# Side-chain replacements in a minibinder against a DUF5615 protein

The starting design was a 93-residue minibinder modelled against a DUF5615 domain-containing protein from Thermoleophilia.

Starting binder: GNKLLKETEKYSLYHNPETDNILIKLRRGNRVEWVSVDRDVLADGLESYLKGEDKESDAYQTVKEIMRYIEEEGLEDLEEIAKEILKALKEHQ

Target, possibly a single domain of the full protein: MNLLLDEMLSAVIAEQLRIRDHDAAAVDERADLRGLADIDLFERAQVEERAVVTYDRDDFLTLDRRYRDHGRDHHGIVIVNPRRFPQGAGTIGALVAALEALLATGPPYPSFVHWLH

Folding the sequences together gives this model.
């Protein structure tokens, strides 16, 4: 399972996951991805075969429904709970640990939605 | 790997003992959708959801979102499904 962290997550998370031999990229470190609307970012995630990691639950569940309505699979959505993982530098280690635990089981299935804790 | 807890025509329920996540496989015609969430969050949230209590809790809000997703996948009788899943989780413990 390969990850694409949206702009709300620090690129340091992706760097730490790569140090641990996982394939992770962050929008914040990719000039070709910065500033894309969520629908365009999600399309790029399919091309790169990546699950999107996001705090923006409503927008990405809308995209999940849009893909479903058009009979398309996607590579997954990982929803970060801001109550458990408040945005900021203090949560980077916790997010790395939680995402690595998820990655240890491999990609679960096409079109999955995972609520991260 | 994933351990089957319950299987119906509309959904299947699995536990992953390595991550302690519950996986819900939803069937809609020839399509399959997967929901994944922590076991304790799902159990606590389902209990709060069915009782209508602790509505401000993280577990309640997470399960409310999951039940909405299940409804959007075309499954009906959400209260019955919630009861079935909670029962299966308690029996697995």
């Amino acid at each position: 399972m390969n990850l694409l962290l949206d702009e709300m997550l620090s690129a340091v998370i992706a760097e730490q996951l790569r140090i641990r031999d996982h394939d992770a990229a962050a929008v914040d470190e990719r000039a070709d991805l910065r500033g894309l609307a969520d629908i365009d970012l999600f399309e790029r995630a399919q091309v790169e075969e990546r699950a999107v990691v996001t705090y923006d639950r409503d927008d990405f569940l809308t995209l999940d429904r849009r893909y479903r309505d058009h009979g398309r699979d996607h590579h997954g959505i990982v929803i970060v709970n801001p109550r458990r993982f408040p945005q900021g530098a203090g949560t980077i280690g916790a997010l790395v640990a939680a995402l690595e635990a998820l990655l240890a089981t491999g990609p679960p299935y096409p079109s999955f939605v995972h609520w991260l804790h | 790997g994933n351990k089957l807890l319950k299987e119906t025509e509309k959904y299947s329920l699995y536990h992953n003992p390595e991550t302690d996540n519950i996986l819900i496989k939803l069937r809609r015609g020839n399509r399959v959708e997967w929901v994944s969430v922590d076991r304790d969050v799902l159990a606590d949230g389902l209990e709060s959801y069915l009782k209508g209590e602790d509505k401000e809790s993280d577990a309640y809000q997470t399960v409310k979102e999951i039940m909405r997703y299940i409804e959007e996948e075309g499954l009906e009788d959400l209260e019955e499904i919630a009861k079935e899943i909670l029962k299966a989780l308690k029996e697995h413990q």

The binder's fourth strand lay alongside a strand at the target's C-terminus, with binder W34 and S36 making backbone hydrogen bonds to target V113 and W115. Binder V35, V37, T62 and I66 gathered around the ring of target W115. The binder's second helix also faced a charged patch, formed by target R57, D58, D64, R65 and R68.

All structures and outcomes described here are computational predictions, and none has been checked in the laboratory. Each variant was made from the current lead, the best design up to that point, and compared with it. Replacements always refer to the binder.

1. With E73F, in the second helix, the modelled interface improved. The glutamate had formed a salt bridge with target R68, but it also sat near the negative charge of target D64. Phenylalanine still rested against the arginine and carried no charge, so relief from repulsion may have outweighed the lost bridge. This variant became the current lead.

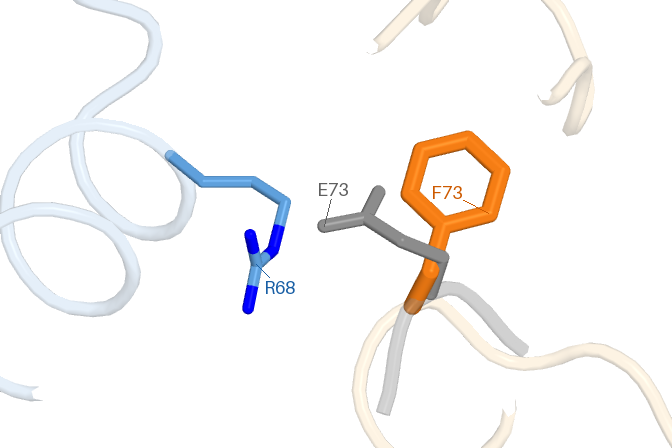
E73F beside target R68, with the old side chain in gray, the new one in orange and the target in blue. The close-ups each come from a single predicted structure, whose polar contacts are dashed; the text goes by what most predictions agree on, which may be fewer bonds.

2. S36M, in the fourth strand, made the modelled interface deteriorate sharply. Besides pairing with the target through its backbone, the serine had touched target H114 and hydrogen-bonded to it. With methionine, the binder could not be placed reliably, leaving no new contacts to inspect. A long, flexible side chain may fit poorly so close to the paired strands.

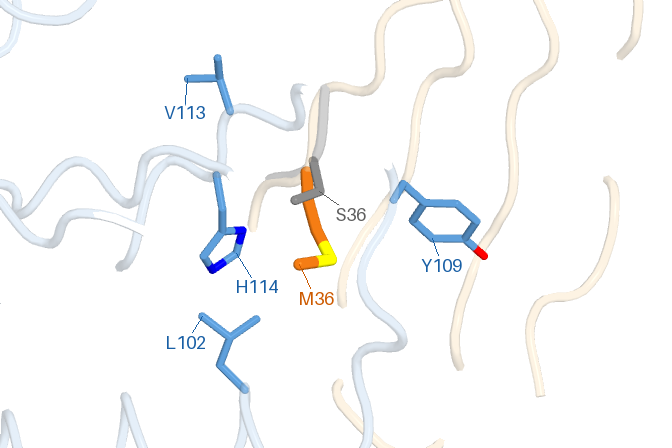
S36M with target L102, Y109, V113 and H114.

3. W34L changed the same strand, and the modelled interface deteriorated severely. Tryptophan had lain against the aromatic rings of target Y109 and F112, whereas the leucine variant had no dependable docked position. Leucine is also hydrophobic, which suggests that this spot needs the breadth of a large, flat ring. W34 stayed.

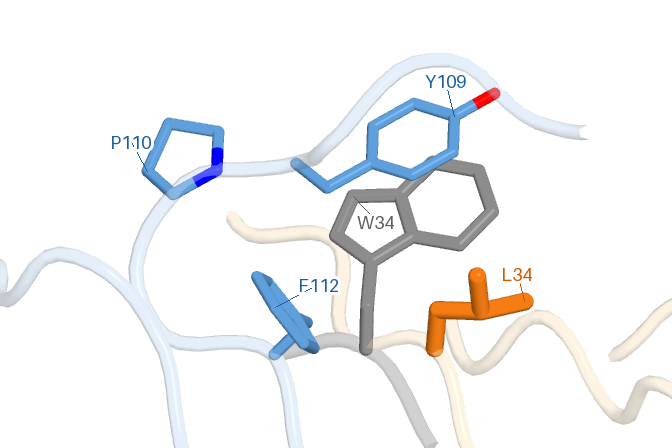
W34L near target Y109, P110 and F112.

4. After S36E, the modelled interface deteriorated by a wide margin. The small serine beside target H114 gave way to a longer, charged residue, and no trustworthy complex emerged. Glutamate is costly to shield from water unless it finds a partner, which could have added to a problem of shape. The current lead was unchanged.

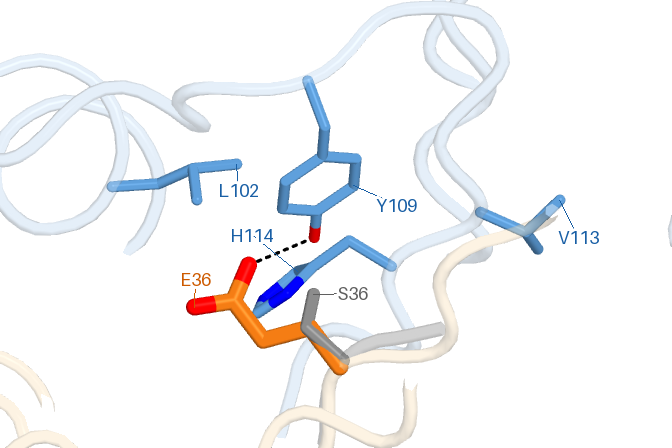
S36E alongside target L102, Y109, V113 and H114.

5. After S36I, the modelled interface improved by a wide margin. Isoleucine gave up serine's hydrogen bonds to target H114 but stayed against that residue, reached target F112 and preserved the backbone pairing with target V113 and W115. Binder E33 also gained contact with target S111. Isoleucine is compact, nonpolar and branched near the backbone, a shape that suits strands and probably fitted here better than methionine or glutamate. It was carried forward.

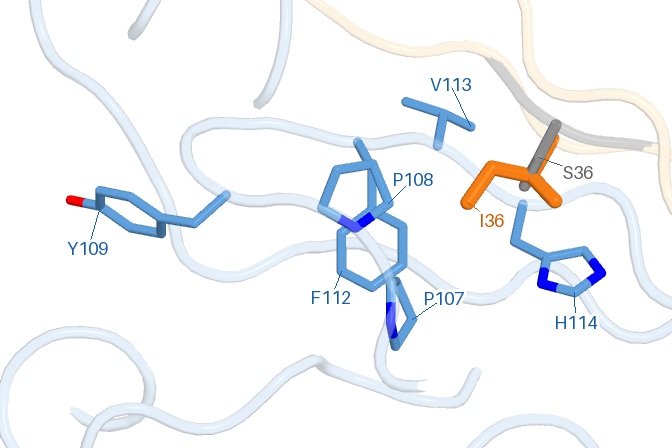
S36I among target Y109, F112, V113 and H114.

6. The modelled interface deteriorated greatly with I36H+E65V+Y69L. In the current lead, I36 touched target F112 and H114, E65 made a salt bridge to target R57 and a hydrogen bond to target W115, and Y69 leaned on target D64, V113 and W115. The variant had no reliable placement. Because strand and helix changed together, the loss could not be assigned to any one replacement.

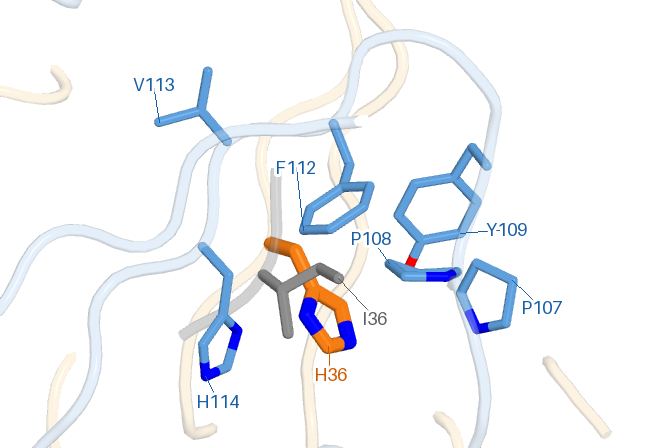
I36H with target Y109, F112, V113 and H114.

7. R31W+I36Y+E72Q brought a steep deterioration of the modelled interface. It removed the charges behind the salt bridges from binder R31 to target D73 and from binder E72 to target R65, and it put a bulky ring in place of the isoleucine. How this binder would sit was uncertain. Crowding at position 36 is plausible, although the other replacements may have contributed.

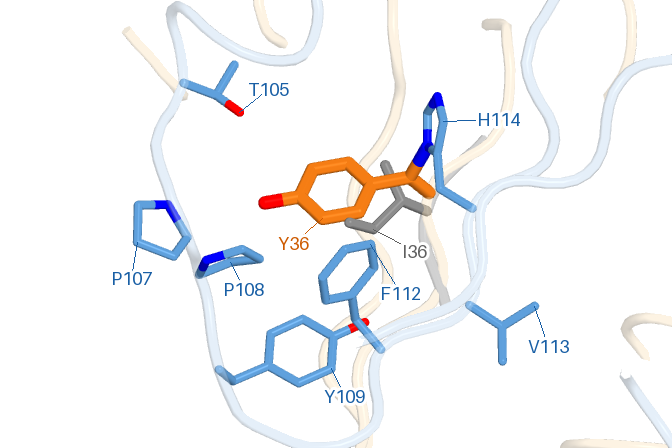
I36Y near target T105, Y109, F112 and H114.

8. E33Q+V35L+Y69Q improved the modelled interface. Binder E33 had made a salt bridge to target R68 while lying close to the like charge of target D64. Neutral Q33 hydrogen-bonded to both, and to the backbone of target S111. Binder L35 touched target W115 as valine had, while Q69 kept tyrosine's contact with that ring and hydrogen-bonded to target D64. Hydrogen bonds from binder W34 to target S111 and from binder E56 to target R83 were lost. Amides both donate and accept hydrogen bonds, which may suit this patch of mixed charge, but no replacement was tested alone. All three entered the current lead.

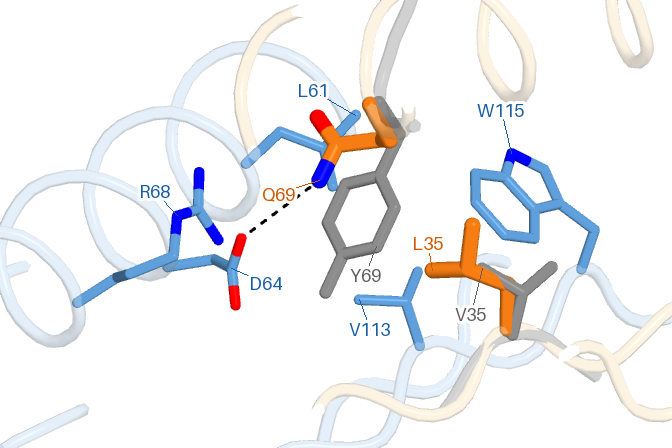
Y69Q and V35L with target L61, D64, R68, V113 and W115.

9. Under L23Y+D58P+I66Q, the modelled interface deteriorated heavily. Binder L23, in the third strand, had touched target Y109. In the second helix, binder D58 had engaged target N81 and R83, and I66 had rested on target W115. No convincing arrangement was predicted for the variant. Proline cannot reproduce aspartate's polar contacts, and glutamine makes a hydrophobic spot polar, but either of these or the larger tyrosine could have been responsible.

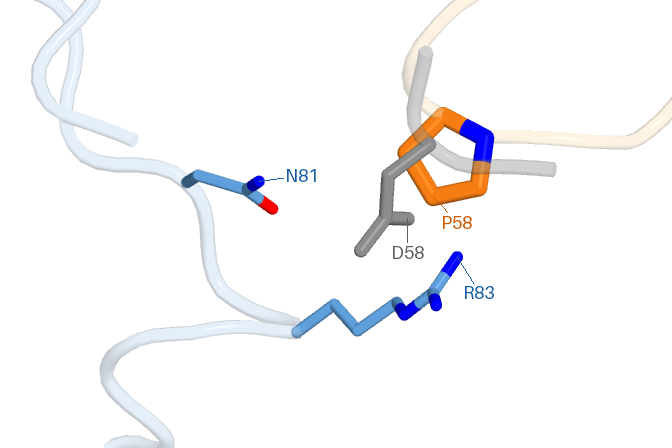
D58P beside target N81 and R83.

10. E72S left the modelled interface essentially unchanged. The glutamate's salt bridge from the second helix to target R65 gave way to a hydrogen bond between serine and target R68, and binder E56 regained its backbone hydrogen bond to target R83. These exchanges may have roughly cancelled. The current lead kept E72.

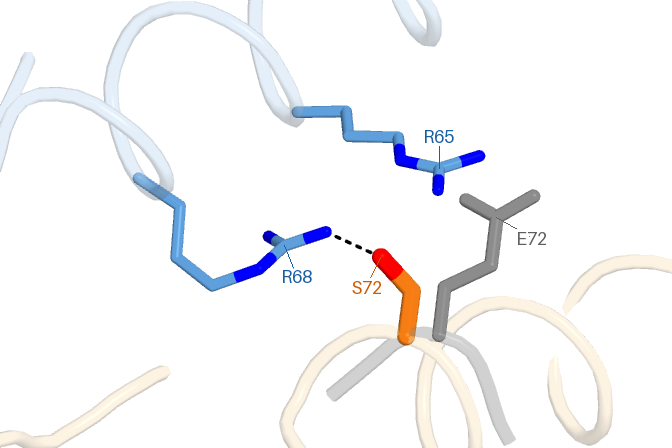
E72S with target R65 and R68.

11. For N2L+I36T+E65R, the modelled interface deteriorated drastically. Binder N2, in a loop, had hydrogen-bonded to target Y109, and I36 had nestled against target Y109, F112 and H114. Threonine retains isoleucine's branching with less nonpolar surface, while arginine at 65 reverses the charge that had paired with target R57. Each is a possible cost, but the variant gave no credible complex, and the effects could not be separated.

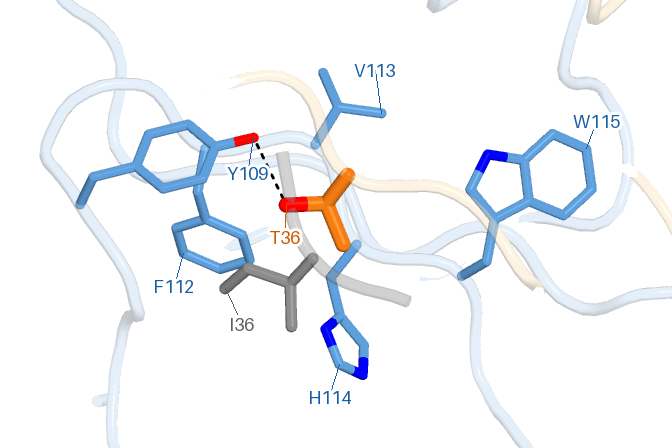
I36T among target Y109, F112, H114 and W115.

12. D58Q caused a large deterioration in the modelled interface. Glutamine kept the hydrogen bond to target N81 and still touched target R83, but lost aspartate's salt bridge to that arginine. Contacts shifted elsewhere too: binder Q69 moved its hydrogen bond from target D64 to target W115, and binder V37 took over from L35 against that ring. The negative charge at binder position 58 probably mattered, although these shifts may share the blame.

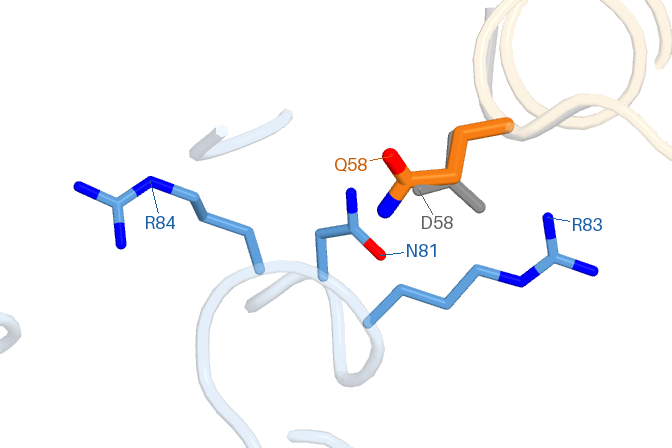
D58Q near target N81, R83 and R84.

13. When I66Y was made, the modelled interface deteriorated sharply. Isoleucine had been part of the nonpolar cluster around target W115, and with tyrosine the binder's position became unreliable. The space between the second helix and the target's ring may be too tight for an aromatic side chain with a polar tip. I66 was retained.

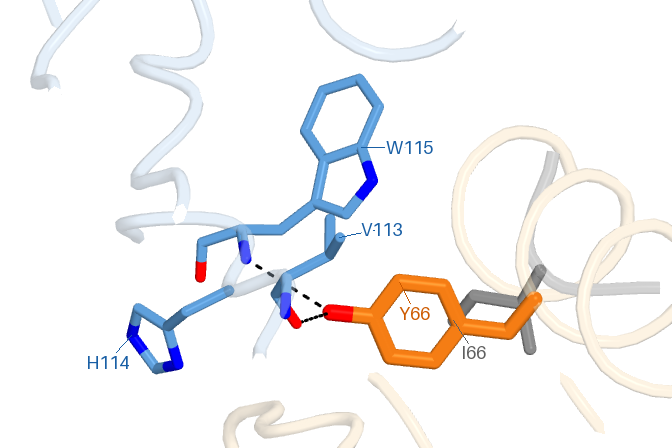
I66Y alongside target V113, H114 and W115.

14. With I36N, the modelled interface deteriorated greatly. Asparagine maintained the strand pairing and hydrogen-bonded to target H114, much as serine had, but lost isoleucine's contacts with target Y109 and F112. Binder N2 lost its hydrogen bond to target Y109, and Q33 lost those to target R68 and S111. A new salt bridge from binder R31 to target D69 did not compensate. Well-fitted nonpolar contact at position 36 appeared to be worth more than extra hydrogen bonding.

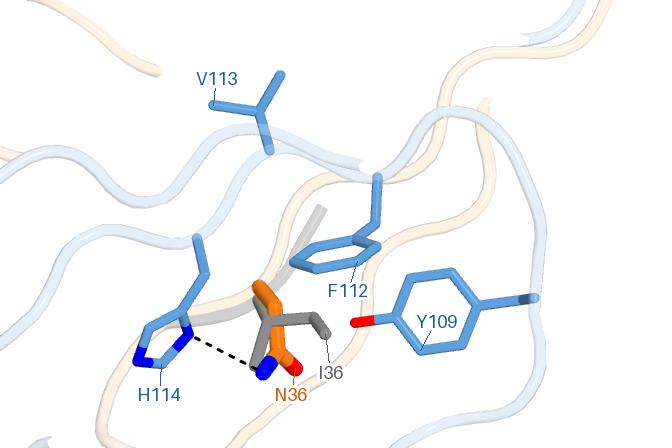
I36N with target Y109, F112, V113 and H114.

15. Q69N shortened a helix side chain by one carbon, and the modelled interface improved. Asparagine held the hydrogen bond to target D64 and no longer touched target W115. Binder Q33 settled against target S111 and binder E72 against target R65, though binder E65 came near the like charge of target D58. These contacts do not clearly explain the gain; a shorter side chain may make the same bond with less loss of freedom. The variant became the current lead.

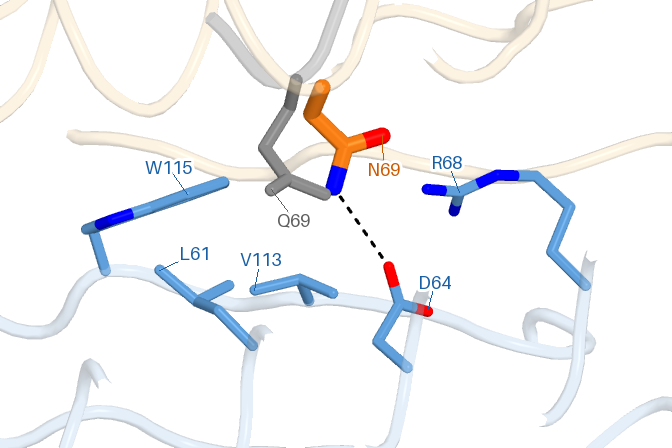
Q69N among target L61, D64, R68, V113 and W115.

16. The modelled interface held about steady with E65Q. Like glutamate, glutamine lay against target R57, L61 and W115 and hydrogen-bonded to the tryptophan. Removing the charge ended both the salt bridge to target R57 and the likely repulsion from target D58, perhaps an even trade. The current lead kept E65.

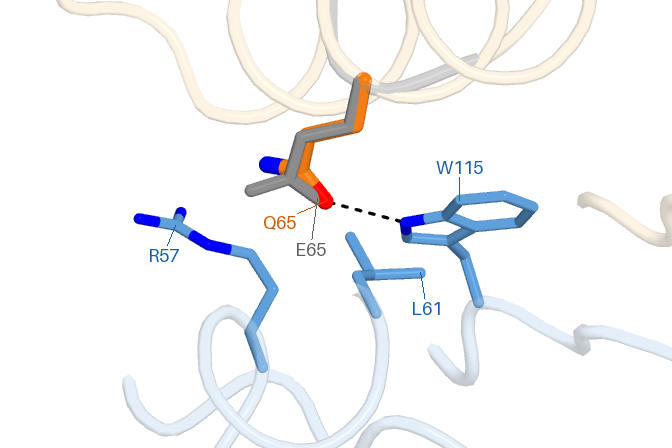
E65Q beside target R57, L61 and W115.

17. W34D+V41L+E65L made the modelled interface deteriorate severely. Binder W34 had covered target Y109 and F112, V41 in the first helix had touched target H117, and E65 had made polar contacts with target R57 and W115. The variant could not be docked with any certainty. Losing the tryptophan is a reasonable suspect given W34L, but this combination did not isolate it.

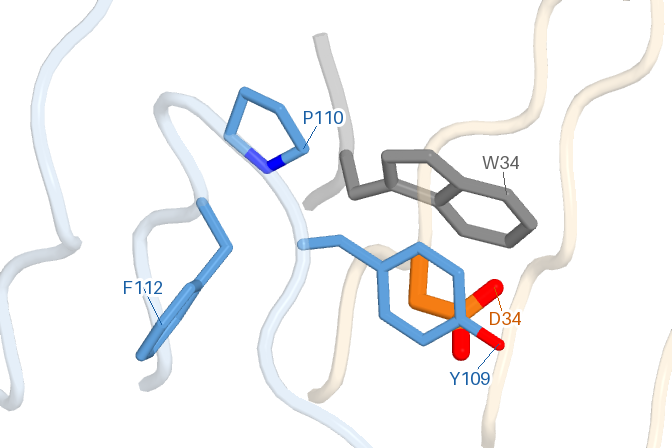
W34D near target Y109, P110 and F112.

The best design overall was variant 15, which carried E33Q+V35L+S36I+Y69N+E73F relative to the start. Its modelled interface was greatly improved over that of the starting design and was predicted with confidence.

Final binder: GNKLLKETEKYSLYHNPETDNILIKLRRGNRVQWLIVDRDVLADGLESYLKGEDKESDAYQTVKEIMRNIEEFGLEDLEEIAKEILKALKEHQ

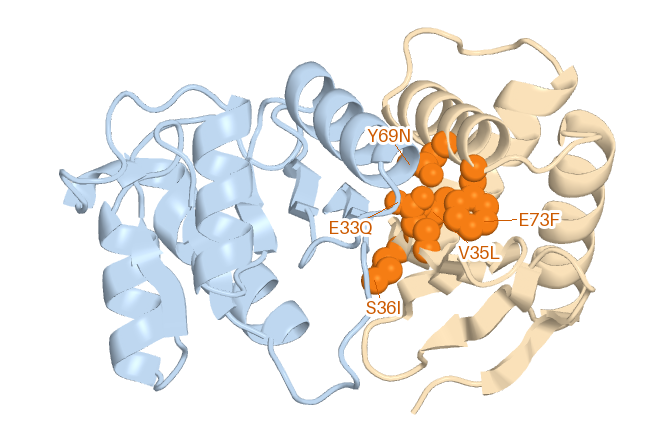
The whole final complex, with the target in pale blue, the binder in pale orange and the side chains that differ from the start as orange spheres.

For this target, the predictions favor a binder strand that pairs with target V113 and W115 and presents well-fitted nonpolar side chains to target Y109, F112 and H114. That means a broad tryptophan ring at binder position 34 and a compact isoleucine at 36. Leucine at 34, or methionine, glutamate or asparagine at 36, was very costly on its own, and serine at 36 fell far short of isoleucine. Histidine, tyrosine and threonine at 36 appeared only in unfavorable combinations, so the case against them is weaker. Binder L35, T62 and I66 surround target W115, and tyrosine at 66 is best avoided.

Along the second helix, the predictions favor selective use of charge. Aspartate at binder position 58, paired with target R83, is worth keeping, whereas positions 65 and 72 each tolerated a neutral polar residue. Near target D64 and R68, the preferred design has no glutamate at binder position 33 or 73. It offers phenylalanine at 73 to lie against the arginine, a short asparagine at 69 to hydrogen-bond with the aspartate and, on the evidence of a combined variant, glutamine at 33 to reach both.